# Tuning a nanobody against a GntR family regulator

A tryptophan in a loop near the target's C terminus was the most distinctive residue of the site, which also took in helices bearing greasy and charged side chains. The target was a GntR family transcriptional regulator, possibly only part of the full protein, and the binder was a nanobody.

Target sequence: MDPQWDDSVPIYRQLRDRVVAMILEGVLKEGDPLPSVRSVAADFRLNPLTVLKGYQQLVDEQLVEKRRGRGMFVSPGARNALMKDERQRFLEDEWPRISATIQRLGLSQEELQRAAAAAQPQAAWPSATVKGAGSEGESEGEDDERSN

Starting nanobody: DVQLVESGGGSVQAGGSLRLSCAASGKTSSIAGMGWFRQAPGKEREGVAAGLFMYDRTYYADSVKGRFTVSLDNAENTVYLQMNSLKPEDTALYYCAAATLAALLLGFSEDYFYWGQGTQVTVSS

Predicted complex (target, then binder):
């Protein structure tokens, strides 16, 4: 598999951002192992050091932790920390630009609400339909292992 | 490198049941997740149910939760979809899909999935 990388952004940064997106979307949960450096490098025909650099950035940000002899795992609290930072960054950096554009274009609240309601999610892997009996808020970060 | 073959489709009355199966062959050692998508005429393809071998975890669309059950057989590289309490709106072409763990977890689009040719499910009222 040969994904389309953005040539203007270092590959290790794009890898880091993809893992972050998966954590935010809940596909990759706290305590889950990341795919091994070797398997990612093989699957996407990347230099293993490039993959490791992207994973090391996640470790440095405390979003992922190394476990002795077992690889790398999503850290406890990673999603909450990412959501907090993303919310703050959106309100501080993006929203002022979007708000200025809304004013410049004279867009009404009704037009914005209509556009939002018409938006449809793209086809995607099914998600968030299985909350275990203990919910995602389970302590210890333990996932329900029930197979259905 | 991976071929997926669906079976088990057919016609059934509303309230009935069907069981779909999909077997993967070829270079299957890298497959970490398998699942089902469906496409009704004139609609976009939507995810139905899926499972991940590594995490032993399953996922369902809200529209099928409680009625459909996905199960995985790692030894046979096979995914099953048990469909109970079928409704006419479940009528669609059902596709099997498979992905590596890396493709799935790193957020690549479904273009990095392997796809079956589809099996028709028709539910009459």
């Amino acid at each position: 598999m040969d994904p389309q990388w953005d040539d203007s952004v270092p590959i290790y940064r794009q890898l880091r951002d993809r893992v972050v997106a998966m954590i935010l979307e809940g596909v990759l949960k706290e305590g889950d192992p990341l795919p091994s450096v070797r398997s990612v490098a093989a699957d996407f025909r990347l230099n293993p050091l490039t993959v490791l650099k992207g994973y090391q950035q996640l470790v440095d940000e405390q979003l992922v932790e190394k476990r002795r002899g077992r690889g790398m795992f999503v850290s406890p609290g990673a999603r909450n920390a990412l959501m907090k930072d993303e919310r703050q960054r959106f309100l501080e950096d993006e929203w002022p630009r979007i708000s200025a554009t809304i004013q410049r274009l004279g867009l009404s609240q009704e037009e914005l609400q209509r556009a939002a309601a018409a938006a449809q999610p793209q086809a995607a892997w099914p998600s968030a339909t299985v909350k275990g009996a203990g919910s995602e808020g389970e302590s210890e970060g333990e996932d329900d292992e029930r197979s259905n | 490198d991976v071929q997926l073959v669906e079976s088990g489709g057919g016609s059934v009355q509303a309230g009935g049941s069907l069981r779909l199966s999909c077997a993967a062959s070829g270079k299957t050692s890298s497959i970490a997740g398998m699942g089902w998508f469906r496409q009704a005429p004139g609609k976009e393809r939507e995810g139905v149910a899926a499972g991940l071998f590594m995490y032993d975890r399953t996922y369902y669309a809200d529209s099928v939760k409680g009625r459909f059950t996905v199960s995985l057989d790692n030894a046979e590289n096979t995914v099953y979809l048990q469909m109970n309490s079928l409704k006419p709106e479940d009528t669609a072409l059902y596709y099997c899909a498979a992905a590596t763990l890396a493709a799935l977890l790193l957020g690549f689009s479904e273009d990095y999935f392997y796809w079956g040719q589809g099996t028709q499910v028709t539910v009459s009222s």

Every structure and outcome here came from computational prediction, and nothing was measured at the bench. Residues are numbered sequentially along each chain, not by an antibody scheme. Each round altered the parent sequence, the best design up to that point, and was compared with it.

## Round 1: Tyr55Ile and Arg57Asn

For this binder, Tyr55Ile with Arg57Asn was predicted to hinder binding severely, and the pair was dropped. In the parent's CDR2, Tyr55 lay against target Leu28, Asp32 and Pro33 and hydrogen-bonded to the Pro33 backbone, while Arg57 formed a salt bridge with target Asp32. The variant could not be placed reliably. Isoleucine lacks the hydroxyl and asparagine the charge, so either loss may have mattered.

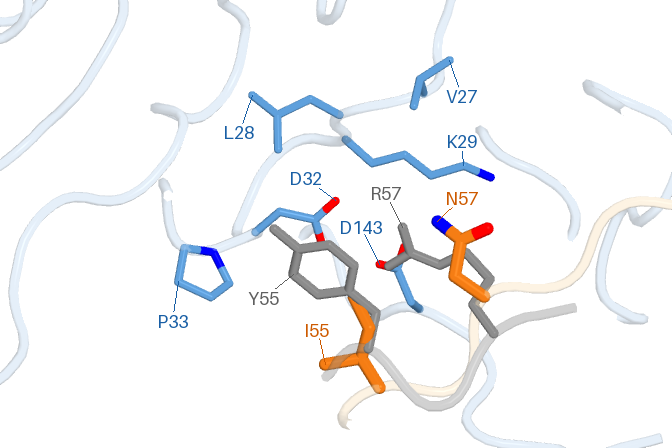
Tyr55Ile and Arg57Asn overlaid on the parent pose near target Leu28, Asp32 and Pro33, with old side chains gray, new ones orange and target residues blue. Dashes in these pictures mark polar contacts in a single prediction; the text goes by what most predictions agree on, which may be fewer bonds.

## Round 2: Ala102Arg

With Ala102Arg, the binder's modelled hold on the target tightened, and the substitution was kept. This CDR3 alanine had touched target Val40 and Phe44. In a shifted pose, arginine still met Phe44, formed salt bridges with target Asp2 and Asp43, and made backbone hydrogen bonds with Asp43. A long, positive side chain plausibly suited this acidic edge of the site.

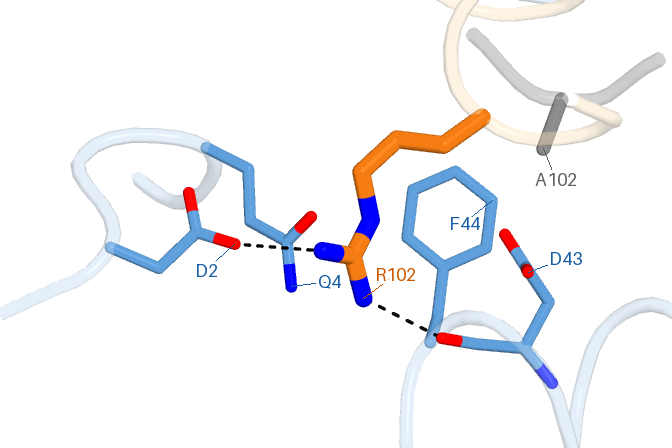
Ala102Arg near target Asp2, Asp43 and Phe44, with the old binder overlaid on the new pose.

## Round 3: Ser30His

Predicted engagement of the target by the Ser30His variant was essentially unchanged, so the parent stayed. Serine and histidine alike only grazed target Asp43 from CDR1. The binder settled a little differently, bringing its Arg102 against target Pro3 but also near the like charge of target Arg45.

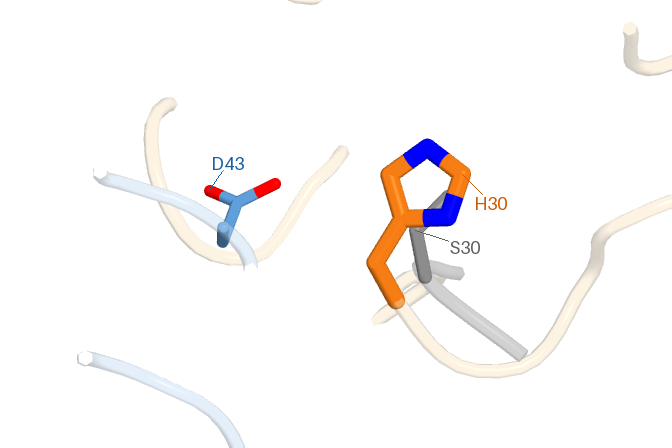
Ser30His beside target Asp43.

## Round 4: Leu105Tyr

The bottom line on Leu105Tyr was much poorer predicted binding, and it was discarded. Leu105, in CDR3, had nestled among target Met22, Val40 and Phe44, whereas the tyrosine variant found no dependable pose. Burying a hydroxyl among nonpolar side chains is costly, which may explain the loss.

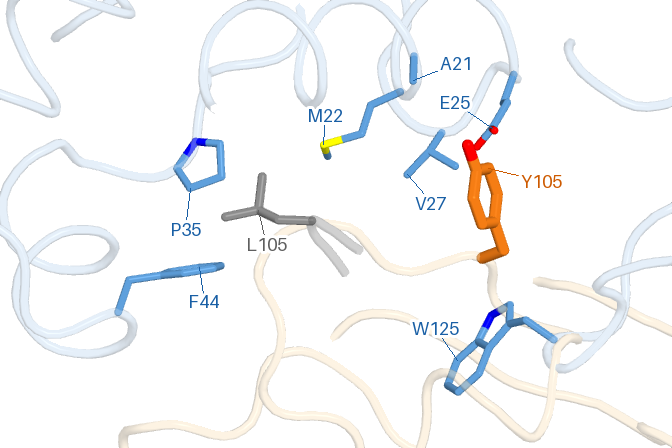
Leu105Tyr overlaid on the parent pose near target Met22, Pro35 and Phe44.

## Round 5: Arg102Leu and Leu105Phe

The variant carrying Arg102Leu and Leu105Phe was expected to associate about as readily as the parent sequence, which was retained. Leu102 gave up arginine's salt bridges and hydrogen bonds, resting instead on target Met1, Pro3 and Phe44. Phe105 kept leucine's partners and added target Val19 and Pro35. Better packing may have offset the lost polar bonds, though the effects were not separated.

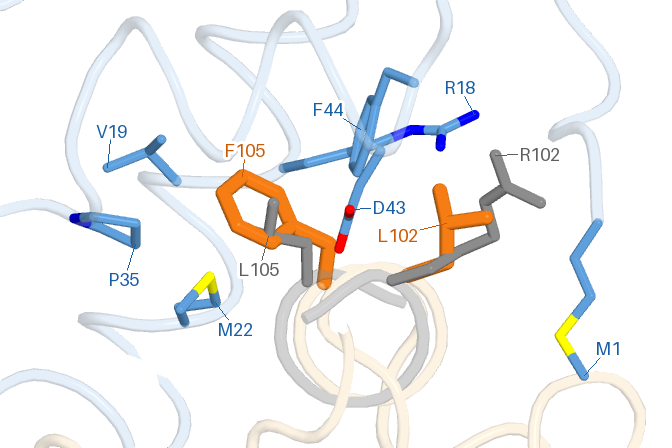
Arg102Leu and Leu105Phe among target Met1, Val19, Met22, Asp43 and Phe44.

## Round 6: Gly107Glu

Gly107Glu was predicted to hinder binding greatly and was rejected. The CDR3 glycine had no consistent target contact, and the variant could not be positioned with confidence, so contacts offered no explanation. Glycine may have allowed a turn or close approach that a side chain would obstruct.

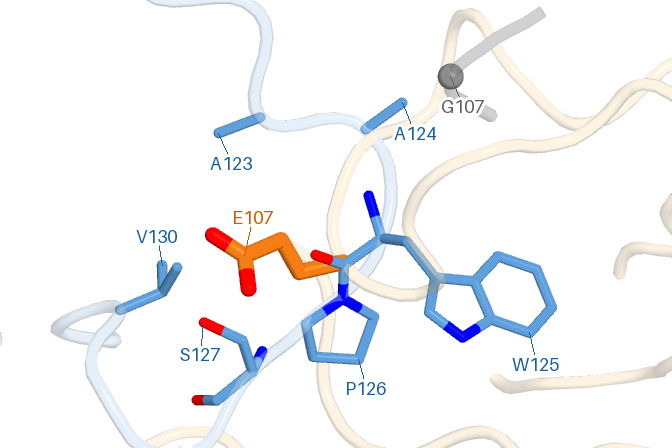
Gly107Glu overlaid on the parent pose near target Ala124, Trp125 and Pro126.

## Round 7: Ala50Pro and Leu104Ala

With Ala50Pro and Leu104Ala, the computed hold loosened drastically, and neither was kept. Ala50 in CDR2 had lain against target Trp125 and Pro126, and Leu104 in CDR3 against target Met22. No reliable complex emerged. Proline could have distorted its strand, or alanine could have left a hydrophobic gap.

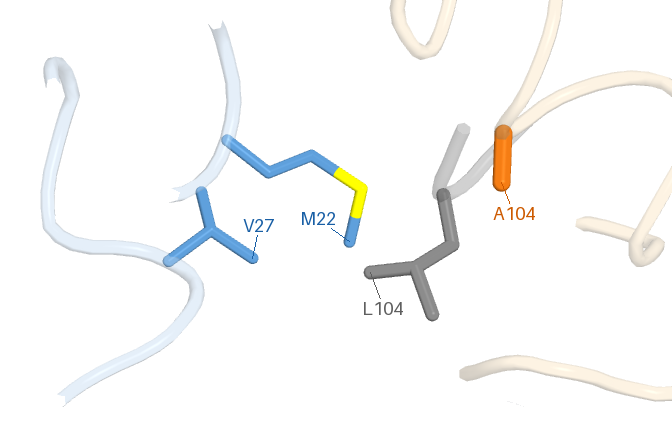
Leu104Ala overlaid on the parent pose near target Met22 and Val27.

## Round 8: Leu106Asn

Modelled engagement intensified with Leu106Asn, which joined Arg102 in the parent sequence. This CDR3 leucine had simply leaned on target Arg18. Asparagine preserved that contact and added a hydrogen bond to it. An amide oxygen can accept a bond from arginine, so it probably suited this charged neighbor better than a hydrocarbon did.

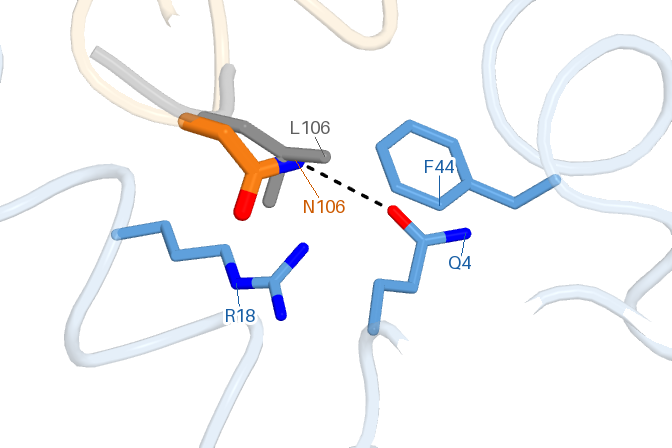
Leu106Asn near target Gln4, Arg18 and Phe44.

## Round 9: Ser30His and Leu105Phe

Ser30His with Leu105Phe came out as improved predicted binding, and both were carried forward. His30 now rested against target Asp43, which serine had only brushed. Phe105 extended beyond target Met22, Val40 and Phe44 to reach Leu15, Arg18, Val19 and Pro35, although binder Arg102 lost some packing with target Asp2.

The ring seemed to fill the hydrophobic pocket without tyrosine's hydroxyl. Still, neither substitution was tested alone on this parent, so the gain belonged to the pair.

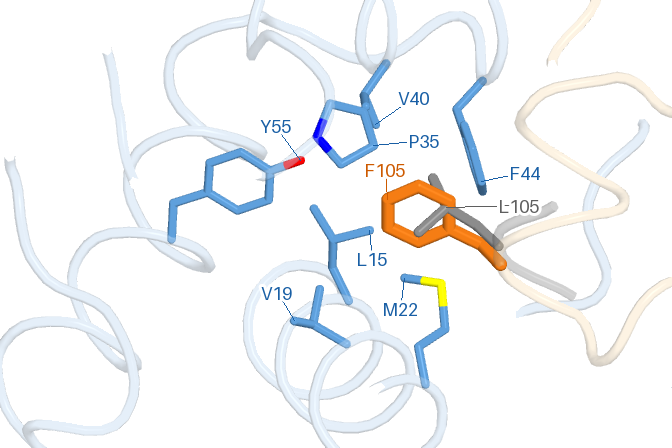
Leu105Phe among target Leu15, Val19, Met22, Pro35, Val40 and Phe44.

## Round 10: Tyr112Lys and Phe113Thr

The Tyr112Lys and Phe113Thr variant was predicted to associate far less readily than the parent and was set aside. At the end of CDR3, lysine, like tyrosine, only skimmed the target's N terminus, and threonine still touched target Trp125 as phenylalanine had. The pose moved, but the contacts hardly explained so large a loss. One or both rings may have supported the loop.

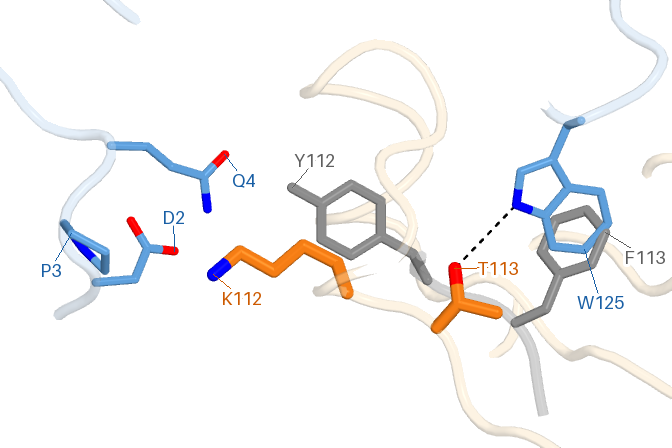
Tyr112Lys and Phe113Thr near target Asp2, Pro3, Gln4 and Trp125.

## Round 11: Leu104Phe

For this binder, Leu104Phe hindered predicted binding and was not adopted. Leucine had touched target Met22, and phenylalanine also reached target Val27, Leu28 and Pro35. However, the binder's framework Phe37 lost target Trp125. Extra bulk may have bought local packing at the expense of fit elsewhere.

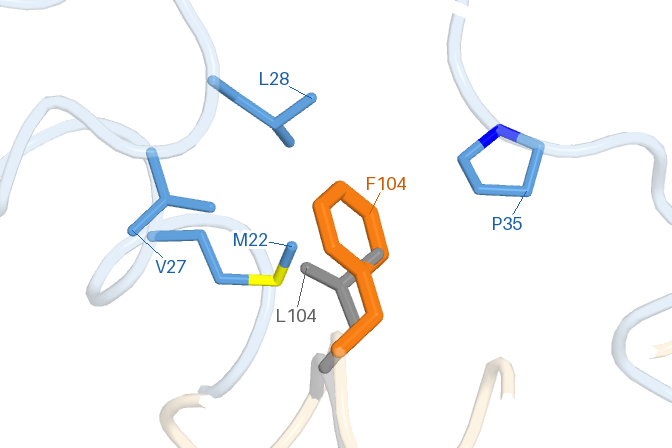
Leu104Phe near target Met22, Val27, Leu28 and Pro35.

## Round 12: Phe108Gly

With Phe108Gly, the modelled hold loosened, so phenylalanine stayed. Its CDR3 ring had covered target Val27, whereas glycine made no lasting contact. The binder shifted and its Phe105 lost target Leu15, suggesting that the ring also helped seat the loop in the pocket.

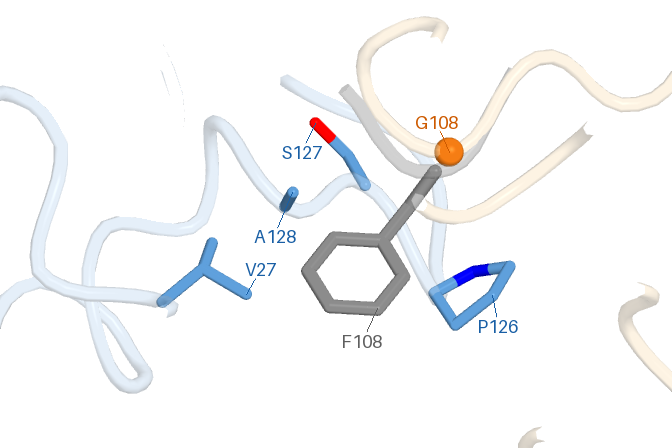
Phe108Gly near target Val27, Pro126 and Ala128.

## Round 13: Ala99Trp

Computed engagement waned sharply with Ala99Trp, which was discarded. Alanine, at the base of CDR3, had sat against target Trp125, but the new tryptophan found no stable partner. As the pose changed, binder Phe113 also lost Trp125 and binder His30 lost target Asp43. The bulky ring probably crowded the space that received the target's tryptophan.

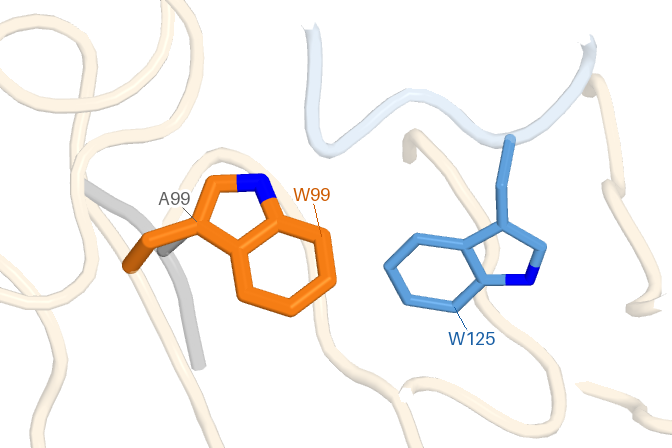
Ala99Trp near target Trp125.

## Round 14: His30Ser and Asn106Gln

The upshot of His30Ser with Asn106Gln was poorer predicted binding, and the parent stood. Serine retreated to a glancing contact with target Asp43. Glutamine kept the hydrogen bond to target Arg18 but lost asparagine's packing against it. Either loosened contact could have been responsible.

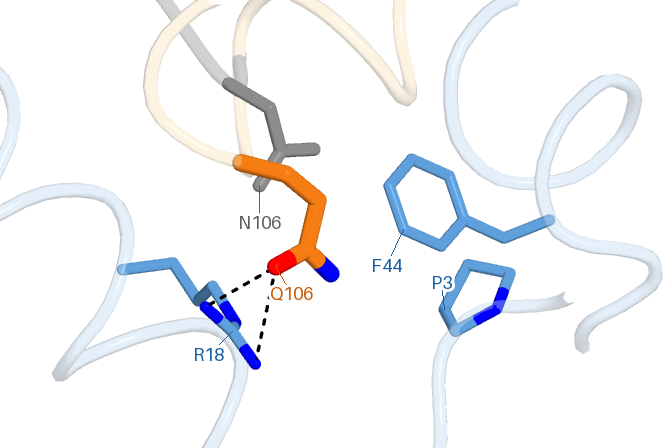
Asn106Gln near target Pro3, Arg18 and Phe44.

## Round 15: Tyr112Arg

The Tyr112Arg variant was expected to associate much less readily than the parent and was dropped. Arginine, like tyrosine, only brushed target Asp2 and Pro3, and it formed no salt bridge. The binder moved, and its Phe108 left target Val27. Direct contacts explained little, pointing again to a possible role for tyrosine in shaping CDR3.

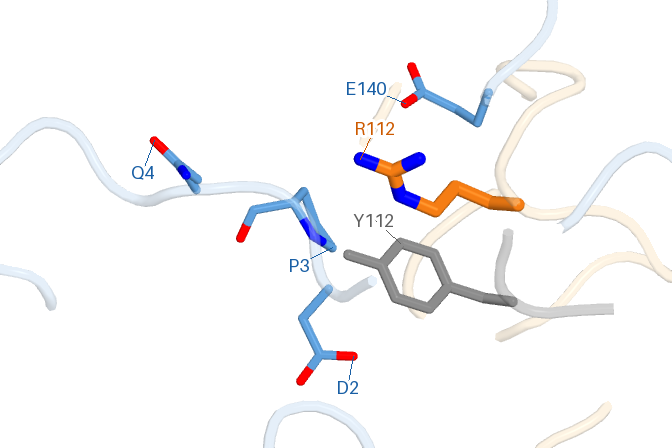
Tyr112Arg near target Asp2, Pro3 and Gln4.

## Round 16: Phe105Val

Phe105Val was predicted to hinder binding severely, so Phe105 remained. Valine touched only target Met22 and Phe44, giving up Leu15, Arg18, Val19, Pro35 and Val40. Being hydrophobic was evidently not enough, as this short, branched side chain appeared to leave much of the pocket empty.

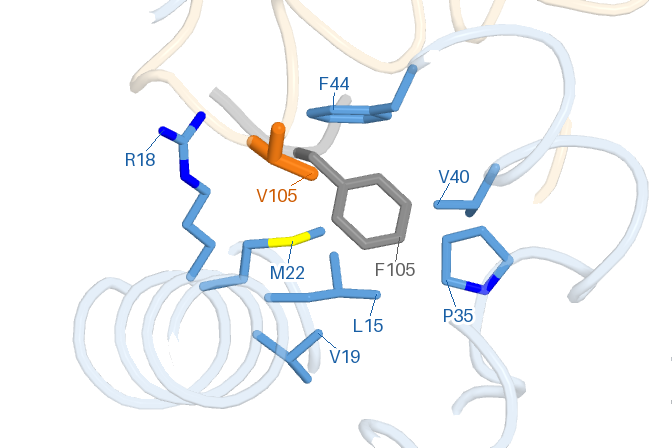
Phe105Val among target Leu15, Val19, Met22, Val40 and Phe44.

## Round 17: His30Arg and Gly107Leu

With His30Arg and Gly107Leu, the predicted hold loosened greatly, and both were rejected. His30 had rested on target Asp43, Gly107 had no regular partner, and the variant yielded no trustworthy pose. The result echoed Gly107Glu and fitted a need for glycine, though arginine could have contributed.

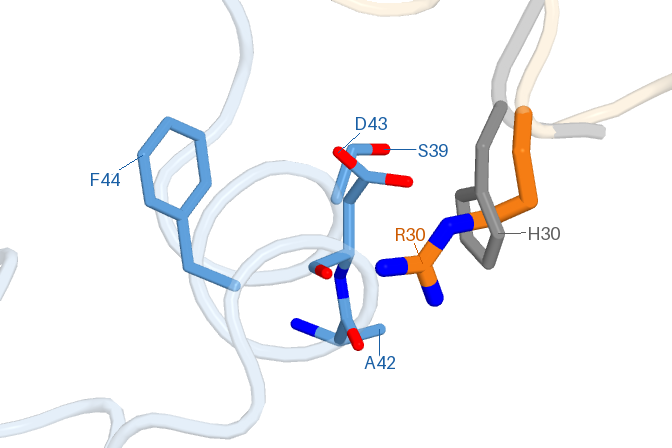
His30Arg overlaid on the parent pose near target Ser39, Asp43 and Phe44.

## Round 18: Phe108Tyr and Tyr112Thr

Modelled engagement waned steeply with Phe108Tyr and Tyr112Thr, and neither was kept. Residue 108 traded target Val27 for Trp125 and Ala128, while Thr112 lost even tyrosine's faint touch on the target's N terminus. Binder Tyr59 also let go of target Pro126. Blame could not be divided, but every variant lacking Tyr112 had fared much worse.

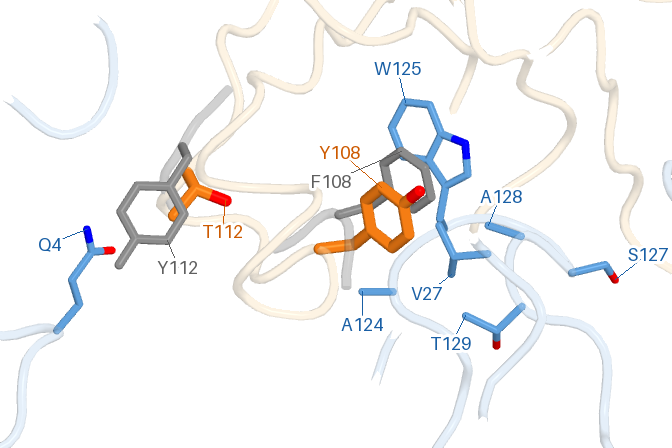
Phe108Tyr and Tyr112Thr near target Gln4, Val27, Trp125 and Ala128.

## The resulting design

The best design overall came from round 9 and carried Ser30His, Ala102Arg, Leu105Phe and Leu106Asn. It was predicted to bind far better than the starting nanobody, with a confidently modelled interface.

Final sequence: DVQLVESGGGSVQAGGSLRLSCAASGKTSHIAGMGWFRQAPGKEREGVAAGLFMYDRTYYADSVKGRFTVSLDNAENTVYLQMNSLKPEDTALYYCAAATLRALFNGFSEDYFYWGQGTQVTVSS

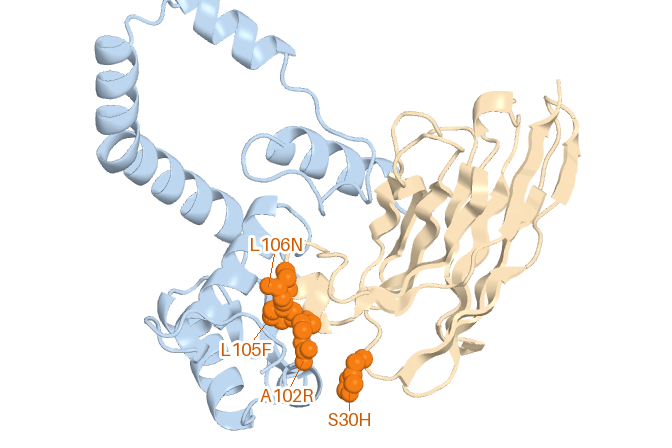
The final complex, with the target pale blue, the binder pale orange and side chains that differ from the start as orange spheres.

## What this target wanted from a binder

The predictions favored a large, nonpolar side chain at binder position 105, with phenylalanine most fully occupying the pocket around target Val19, Met22, Val40 and Phe44. Beside it, they favored Leu104 on target Met22 and Phe108 on target Val27.

Around the rim, the preferred partners were polar: Arg102 for target Asp2 and Asp43, and Asn106 for target Arg18. Support for His30 on target Asp43 was less direct. Binder Tyr55 and Arg57, tested only together, appeared to anchor the target loop at Asp32 and Pro33. Target Trp125 was cradled by the binder's aromatic Phe37, Tyr59 and Phe113 and its small Ala50 and Ala99.

The predictions argued against tyrosine or valine at binder position 105, extra bulk at 99 or 104, and stripping the ring from 108. They also favored leaving Gly107 and Tyr112 alone, although neither made substantial contact with the target.